A tyrosine on a helical face of the target, an HTH TetR-type domain-containing protein, was the landmark of this site, with a lysine, an aspartate and a methionine-containing hydrophobic patch nearby. The binder was a nanobody, numbered here sequentially along its chain, as is the target. Nothing was measured: every structure and outcome was a prediction.

Target: MTARSSKAREIMACTRQLLTAGGYKSFSYADIAAQVDIRKASIHHHFPGKADLVKAVVEEYRAEAQAGMQAMDEQINDPLNEVKAYVDYWAHCIKEGTSPFCICAMLAAEMPTLPPDVATEVSGHFSDLSGWLARQLSKGAASGVFQLSDSAENEAKTLMASVHGAMLAARAFNNAGMFEQITYPLLHKLIKNV

Starting nanobody: EVQLLESGGGEVQPGGSLRLSCAASGFTISDASVSWYRQAPGKQREWVSVITSSGITFYAESVKGRFTISRDNAKNTLYLQMSSLRAEDTAVYYCAKEVWEGPYYTLYWGQGTLVTVKP

Backbone model:
């Protein structure tokens, strides 16, 4: 684990905001320097290259997502309510404007030109998330809560893709409410008919 | 300070009905997802139902069709209407508020109210 200085934390937080807004190619160290009110040399001291900085931000994001999924497992322990909580997290973030888009989704659109170390972390995030969703879907199917049309793995990837597509739709139409309008019906379709 | 105060528990015959209430203070009930959970003696706590901030509802399979979650925004109160009650519904019922601290999920709990369905 790296213990990071207060300035390194500020640089990373700024970078996360810039990634959310426009992805990897949308900013430079000059943009960060202006926003944090520091010199570019100070950024280079903490993070020698842009790939090093973005890798660190994605690693932190990935660790946070893993801890968030673990917290839902511990607090909820019900596959339907856990999948709902995952969707509800993003509905909350989009509505409040606090983190209105997944940085790994922004980066994935740039995957062919990403530095290898960054690309590896982005892929790892989606593997972590789809694996967790597949475990919830599998558990719910075994207990008769969900009715799956395909393997739990494939259904998890479909759900994950749909949630990220809903984020994109909410952004494209400038309509935060659209996220819920797309995603909650998808959850209801997973539920077994009585 | 967030507080959740359950009421309406009691004894009821099988097949009977009961309405639980949860008075919320310290937050606006329509701004969060709020849930009912229950814990039978010697069992793990289990989720029963949730109503999201947008009013969408979800139910555990064991209560689907028998229980209805609702809220009254003017009274800042969550409800659980229970009907067709069975012996296995005997439990302490808790309301809970979802809280997100960044990506970290947690629940704020009420004190609970006991529901006993006579065998």
């Amino acid at each position: 684990m790296t213990a990071r200085s207060s300035k390194a934390r500020e640089i990373m937080a700024c970078t996360r905001q810039l990634l959310t807004a426009g992805g990897y190619k949308s900013f430079s160290y000059a943009d960060i320097a202006a926003q944090v009110d520091i010199r570019k040399a100070s950024i280079h001291h903490h993070f020698p290259g842009k790939a090093d900085l973005v890798k660190a931000v994605v690693e932190e994001y990935r660790a946070e997502a893993q801890a968030g999924m673990q917290a839902m497992d511990e607090q909820i322990n019900d596959p339907l309510n856990e999948v709902k909580a995952y969707v509800d997290y993003w509905a909350h973030c989009i509505k409040e404007g606090t983190s209105p888009f997944c940085i790994c989704a922004m980066l994935a659109a740039e995957m062919p030109t990403l530095p290898p170390d960054v690309a590896t972390e982005v892929s790892g995030h989606f593997s972590d998330l789809s694996g967790w969703l597949a475990r919830q879907l599998s558990k719910g199917a075994a207990s008769g809560v969900f009715q799956l049309s395909d393997s739990a793995e494939n259904e998890a990837k479909t759900l994950m893709a749909s949630v990220h597509g809903a984020m994109l739709a909410a952004r494209a139409f400038n309509n935060a409410g659209m996220f819920e309008q797309i995603t909650y019906p998808l959850l209801h379709k997973l539920i077994k008919n009585v | 300070e967030v507080q959740l105060l359950e009421s309406g528990g009691g004894e009821v015959q099988p097949g009977g009905s009961l309405r639980l209430s949860c008075a919320a203070s310290g937050f606006t009930i329509s701004d969060a997802s709020v849930s009912w959970y229950r814990q039978a003696p010697g069992k793990q706590r289990e989720w029963v139902s949730v109503i999201t901030s947008s009013g969408i509802t979800f139910y555990a399979e064991s209560v689907k069709g028998r229980f209805t979650i609702s809220r009254d925004n003017a009274k800042n109160t969550l409800y659980l209407q229970m009907s067709s009650l069975r012996a296995e519904d005997t439990a302490v019922y808790y309301c809970a508020k979802e809280v997100w601290e960044g990506p970290y999920y947690t629940l704020y709990w009420g004190q609970g109210t006991l529901v006993t369905v006579k065998p």

That tyrosine, target Y184, lay against T52, I56 and F58 of the nanobody's CDR2. Binder E98 and S33 engaged target K84 and D88, while W100 and Y105 of CDR3 covered the patch around target M72 and A85.

The first trial, Y105S, gave a far poorer predicted binder. The tyrosine had rested on target M72, Q75, I76 and A85, and with serine the nanobody could not be placed reliably. So small a polar group probably left the patch uncovered.

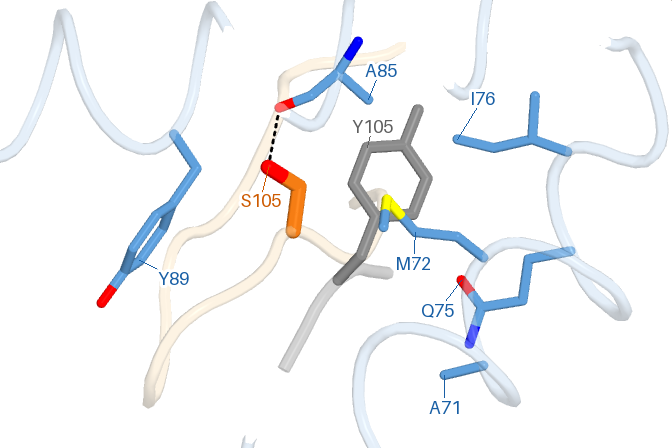
Y105S near target M72, Q75, I76 and A85, with the old side chain gray, the new one orange and target residues blue. Each close-up shows one of several predicted models, with close polar atoms joined by dashes; some don't hold up in repeat predictions, and the text doesn't count them.

W100Y with P103L also underperformed badly in silico, leaving no credible complex. The tryptophan had spanned target M72, A85, Y89 and H92, and the proline had touched target E64. Either a smaller ring or a looser CDR3 could have been responsible.

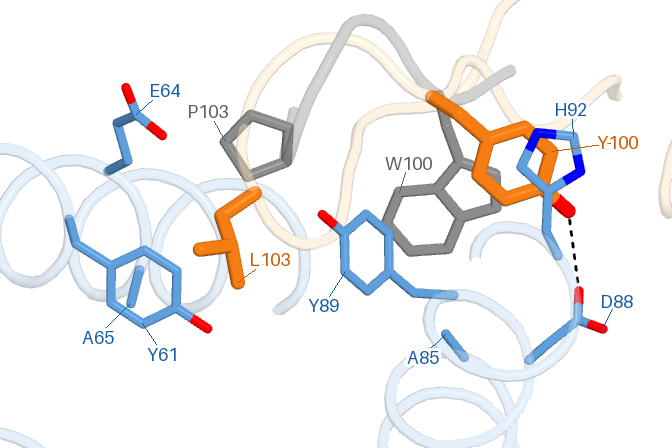
W100Y and P103L beside target E64, A85, Y89 and H92.

F58V and E98W together were predicted to destabilize the complex severely. F58 had nestled among target K84, Y184, L187, H188 and I191, while E98 formed a salt bridge to that lysine. Ring and charge went at once, so the uncertain docking could not be blamed on either alone.

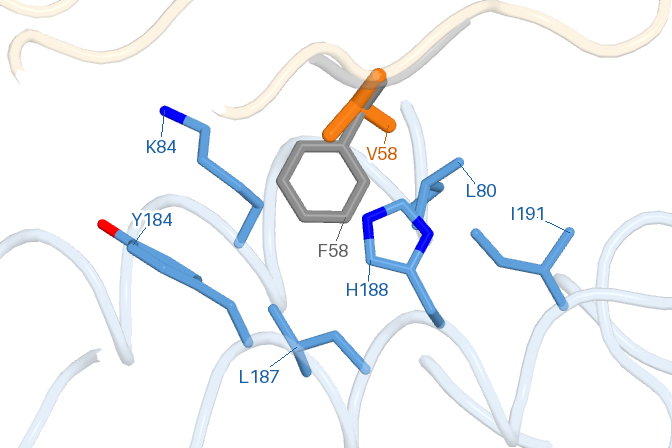
F58V, overlaid on the earlier pose, among target K84, Y184, L187, H188 and I191.

Y105W made a much poorer predicted binder, with no dependable orientation. Since serine had also failed here, the surface around target M72 and I76 seemed to suit a ring of a particular size, and the indole may have been too bulky.

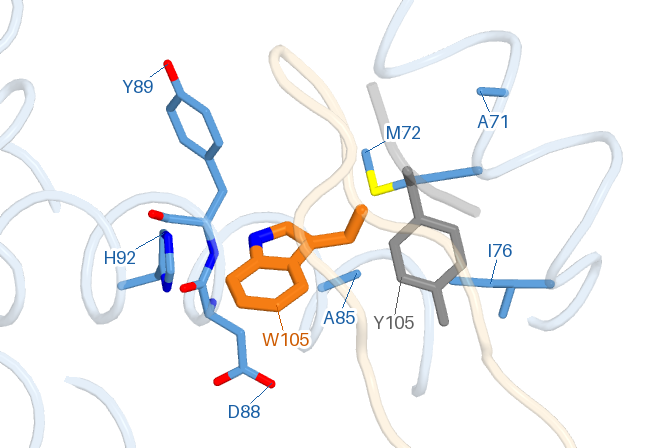
Y105W near target M72, I76, A85 and Y89.

The fifth trial combined V50D, T57L and L107Q, and underperformed in silico. V50 had leaned on target K84, whereas D50 hydrogen-bonded to target H188. Position 57 lost its glancing contact with that histidine, and position 107 went from brushing target Q75 to bonding with target N81. The whole nanobody shifted: its S33 traded target D88 for E180, and its Y37 traded target N81 for K84. The new hydrogen bonds apparently did not repay the loss of the original fit.

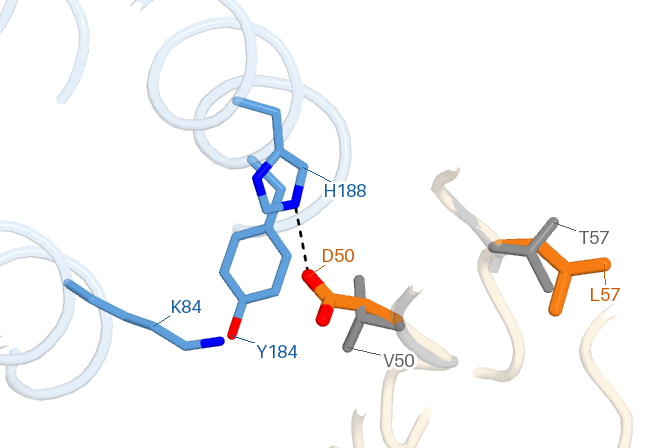
V50D and T57L near target K84, Y184 and H188, with the old binder overlaid on the new pose.

With Y105H and L107W, the design was a far poorer predicted binder and had no clear binding mode. Histidine offered target M72 and I76 a smaller, more polar ring, while tryptophan added bulk where leucine had only grazed target Q75. Either may have hurt.

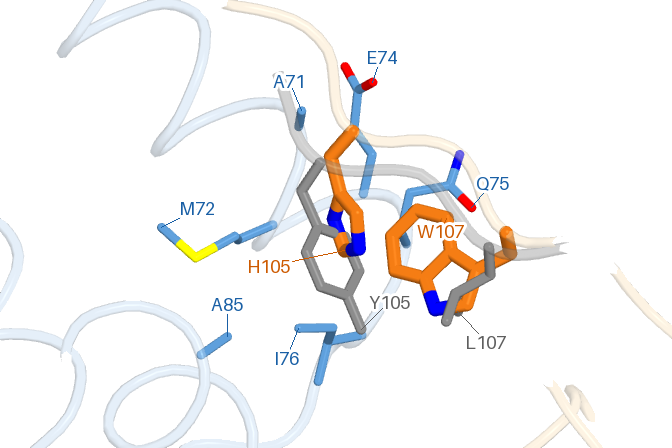
Y105H and L107W, overlaid on the earlier pose, near target M72, Q75 and I76.

E98R, W100Y and Y105F were predicted to destabilize the complex greatly. Arginine put a positive charge where glutamate had paired with target K84, and both rings over target M72 and A85 changed with it. No trustworthy structure emerged, and the three effects could not be separated.

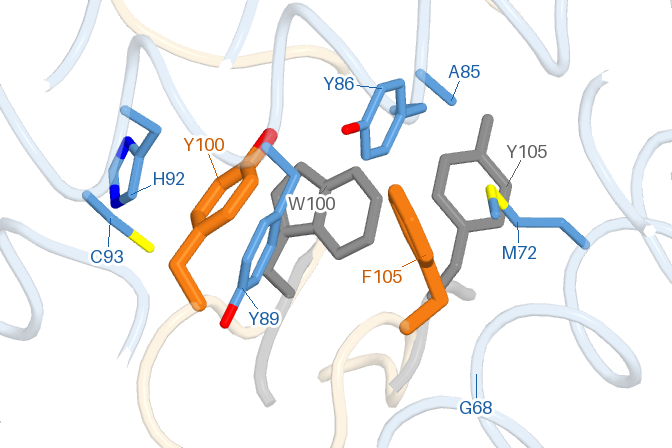
Y105F and W100Y near target M72, A85, Y89 and H92.

I56Y, the eighth trial, outperformed the starting design in silico. Isoleucine had touched only target Y184; tyrosine kept that contact and reached target P185 and H188. The broader side chain presumably covered more of the helix, and it was carried forward in the best design so far.

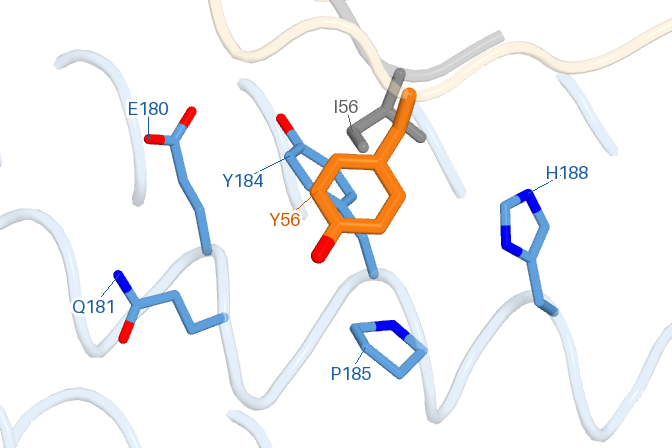
I56Y beside target Y184, P185 and H188.

Adding S54H, W100Y and G102M to that design produced a much poorer predicted binder that could not be docked convincingly. S54 had hydrogen-bonded to target E180, and G102 had skimmed target Y89. Every combination containing W100Y had fared badly, suggesting, without isolating it, a need for the indole against target Y89 and H92.

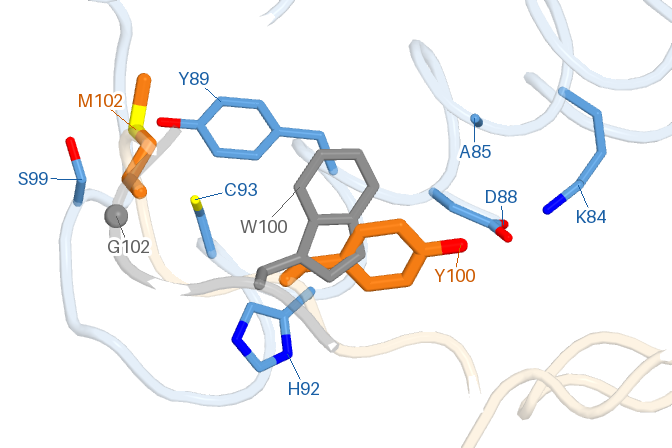
W100Y and G102M, overlaid on the earlier pose, near target D88, Y89 and H92.

S33Y, in CDR1, underperformed by a wide margin in silico. The serine had hydrogen-bonded to target D88, and its replacement left the complex ill defined. Tyrosine also has a hydroxyl, but probably held it too far out to serve.

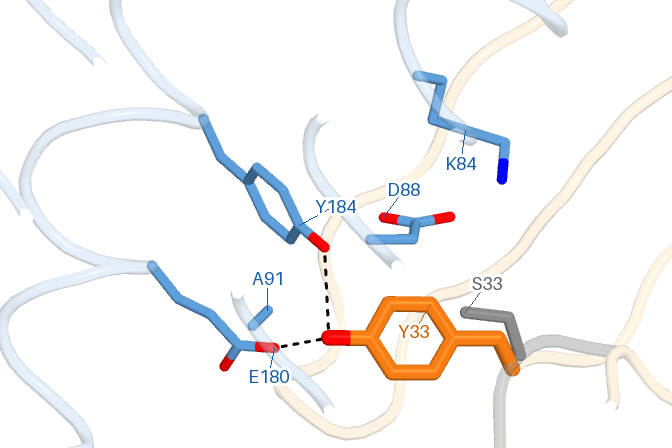
S33Y near target K84, D88 and Y184.

T52S with Y104K was predicted to destabilize the complex. Serine still touched target Y184, but lysine gave up the tyrosine's contact with target A67. Although binder L107 settled against target Q75, binder T57 lost a backbone hydrogen bond to target H188, and the F58 and W100 rings slipped off target Y184 and M72, respectively. The loosening thus seemed to spread through both loops.

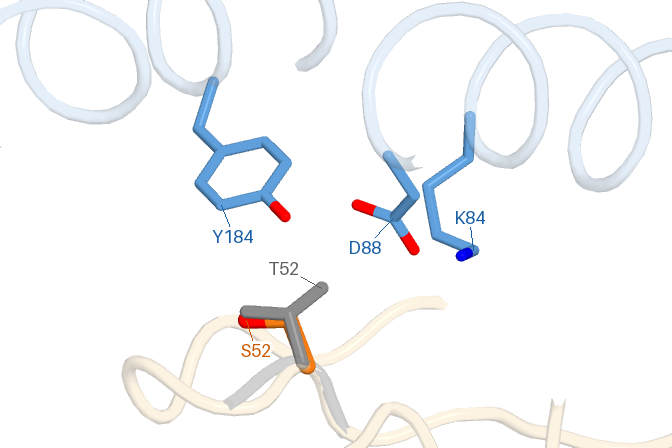
T52S near target K84, D88 and Y184.

The twelfth trial, Y104M, Y105W and T106H, yielded a far poorer predicted binder with no reliable placement. The original residues had run across target A67, M72 and Q75. Y105W had been damaging alone and might have sufficed here, so little could be inferred about its neighbours.

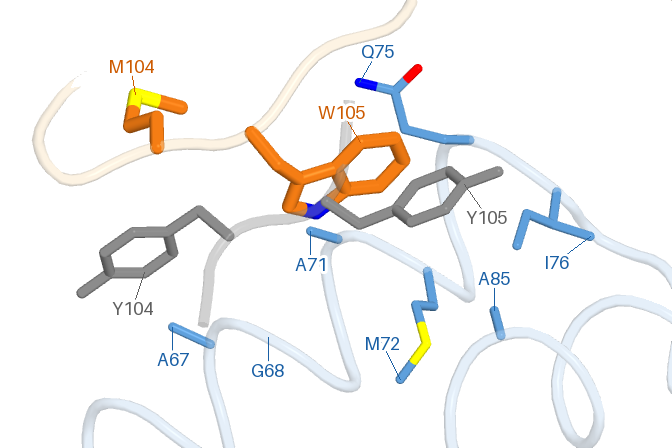
Y105W and Y104M, overlaid on the earlier pose, near target A67, M72 and Q75.

S33I, G102P and Y105A underperformed heavily in silico, and the interface could not be resolved. Together they removed the hydroxyl facing target D88, constrained the loop near target Y89 and stripped the ring from target M72, each a plausible cause.

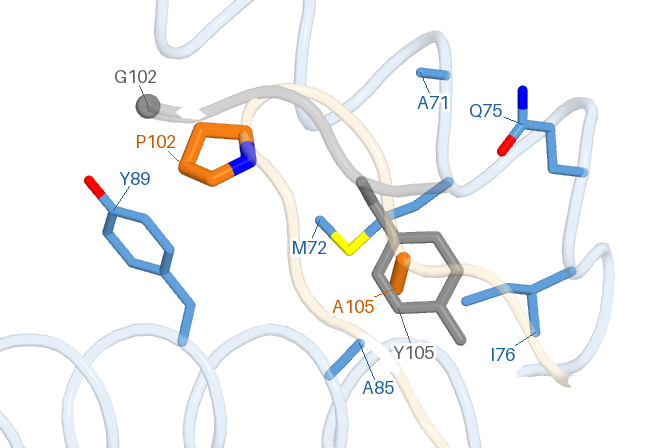
Y105A and G102P near target M72, I76 and Y89.

On its own, S33I was predicted to destabilize the complex sharply, again leaving its geometry in doubt. Isoleucine could not replace the hydrogen bond to target D88. Taken with S33Y, this suggested that the position needed to be both small and polar.

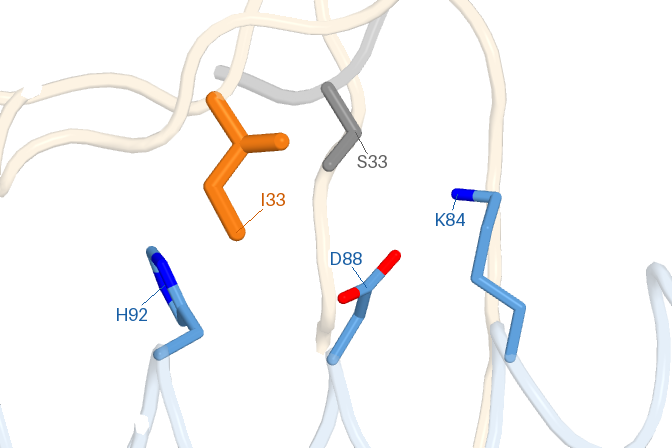
S33I near target K84, D88 and H92.

F58N with G102N gave a much poorer predicted binder, without a convincing fit. The glycine had made only slight contact with target Y89, whereas the phenylalanine had occupied a site lined by target L80, L187 and I191. An amide would suit those aliphatic side chains poorly, though losing glycine's flexibility may also have mattered.

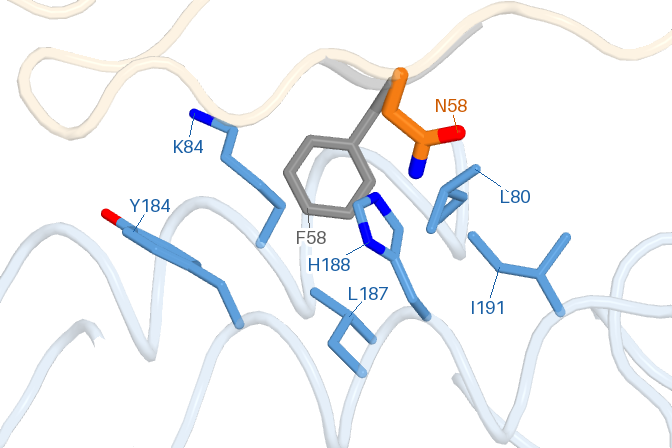
F58N, overlaid on the earlier pose, among target L80, Y184, L187 and I191.

Y104L and T106K outperformed the best design so far in silico, and both were kept alongside I56Y. Leucine touched target A67 as tyrosine had, while lysine made no lasting contact where threonine had grazed target Q75. The contacts did not explain the gain.

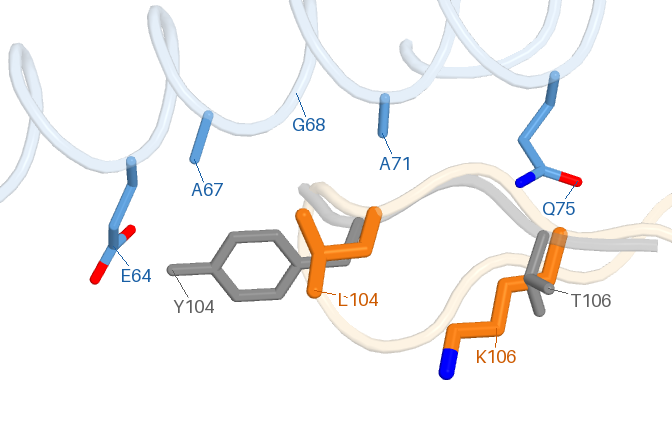
Y104L and T106K near target E64, A67 and Q75.

On that background, S54A, V99S and Y105F made a better predicted binder, and all three were retained. Alanine lay against target E180 in place of serine's hydrogen bond, and binder position 99 had no persistent contact before or after. F105 kept target M72, Q75 and I76, exchanged target A85 for A71, and added a backbone hydrogen bond with target Q75. Binder T52 also reached target K84. A reseated ring may have helped, but no substitution could take sole credit.

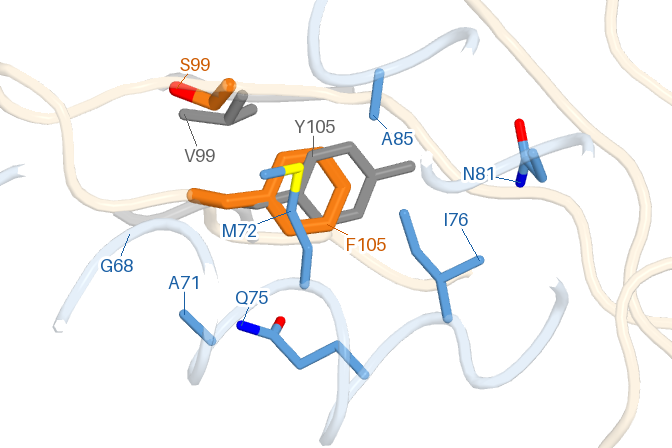
Y105F and V99S near target A71, M72, Q75 and I76.

This was the best design overall and a far better predicted binder than the start, carrying S54A, I56Y, V99S, Y104L, Y105F and T106K.

Final nanobody: EVQLLESGGGEVQPGGSLRLSCAASGFTISDASVSWYRQAPGKQREWVSVITSAGYTFYAESVKGRFTISRDNAKNTLYLQMSSLRAEDTAVYYCAKESWEGPLFKLYWGQGTLVTVKP

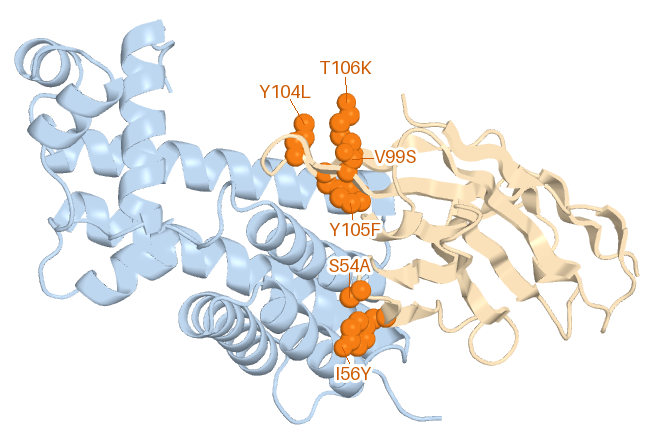
The final complex, with the target pale blue, the binder pale orange and side chains that differ from the start as orange spheres.

The predictions favored aromatic cover on both sides of a polar centre. Along the helix bearing target Y184, that meant tyrosine at binder position 56, the one gain traced to a single substitution, and phenylalanine at 58. In CDR3, they favored tryptophan at 100 against target Y89 and H92, phenylalanine or tyrosine at 105 against target M72 and I76, and apparently a hydrophobic residue at 104 over target A67. Between these, they favored a small hydrogen-bonding serine at 33 for target D88 and glutamate at 98 for target K84. The evidence for positions 58, 98, 100 and 104 came only from combined substitutions, and the framework contacts of binder Y37, W47 and K64 went untested. The predictions argued against bulk at 33, a small residue or an indole at 105, and combinations that removed the ring at 58, the acid at 98 or the indole at 100.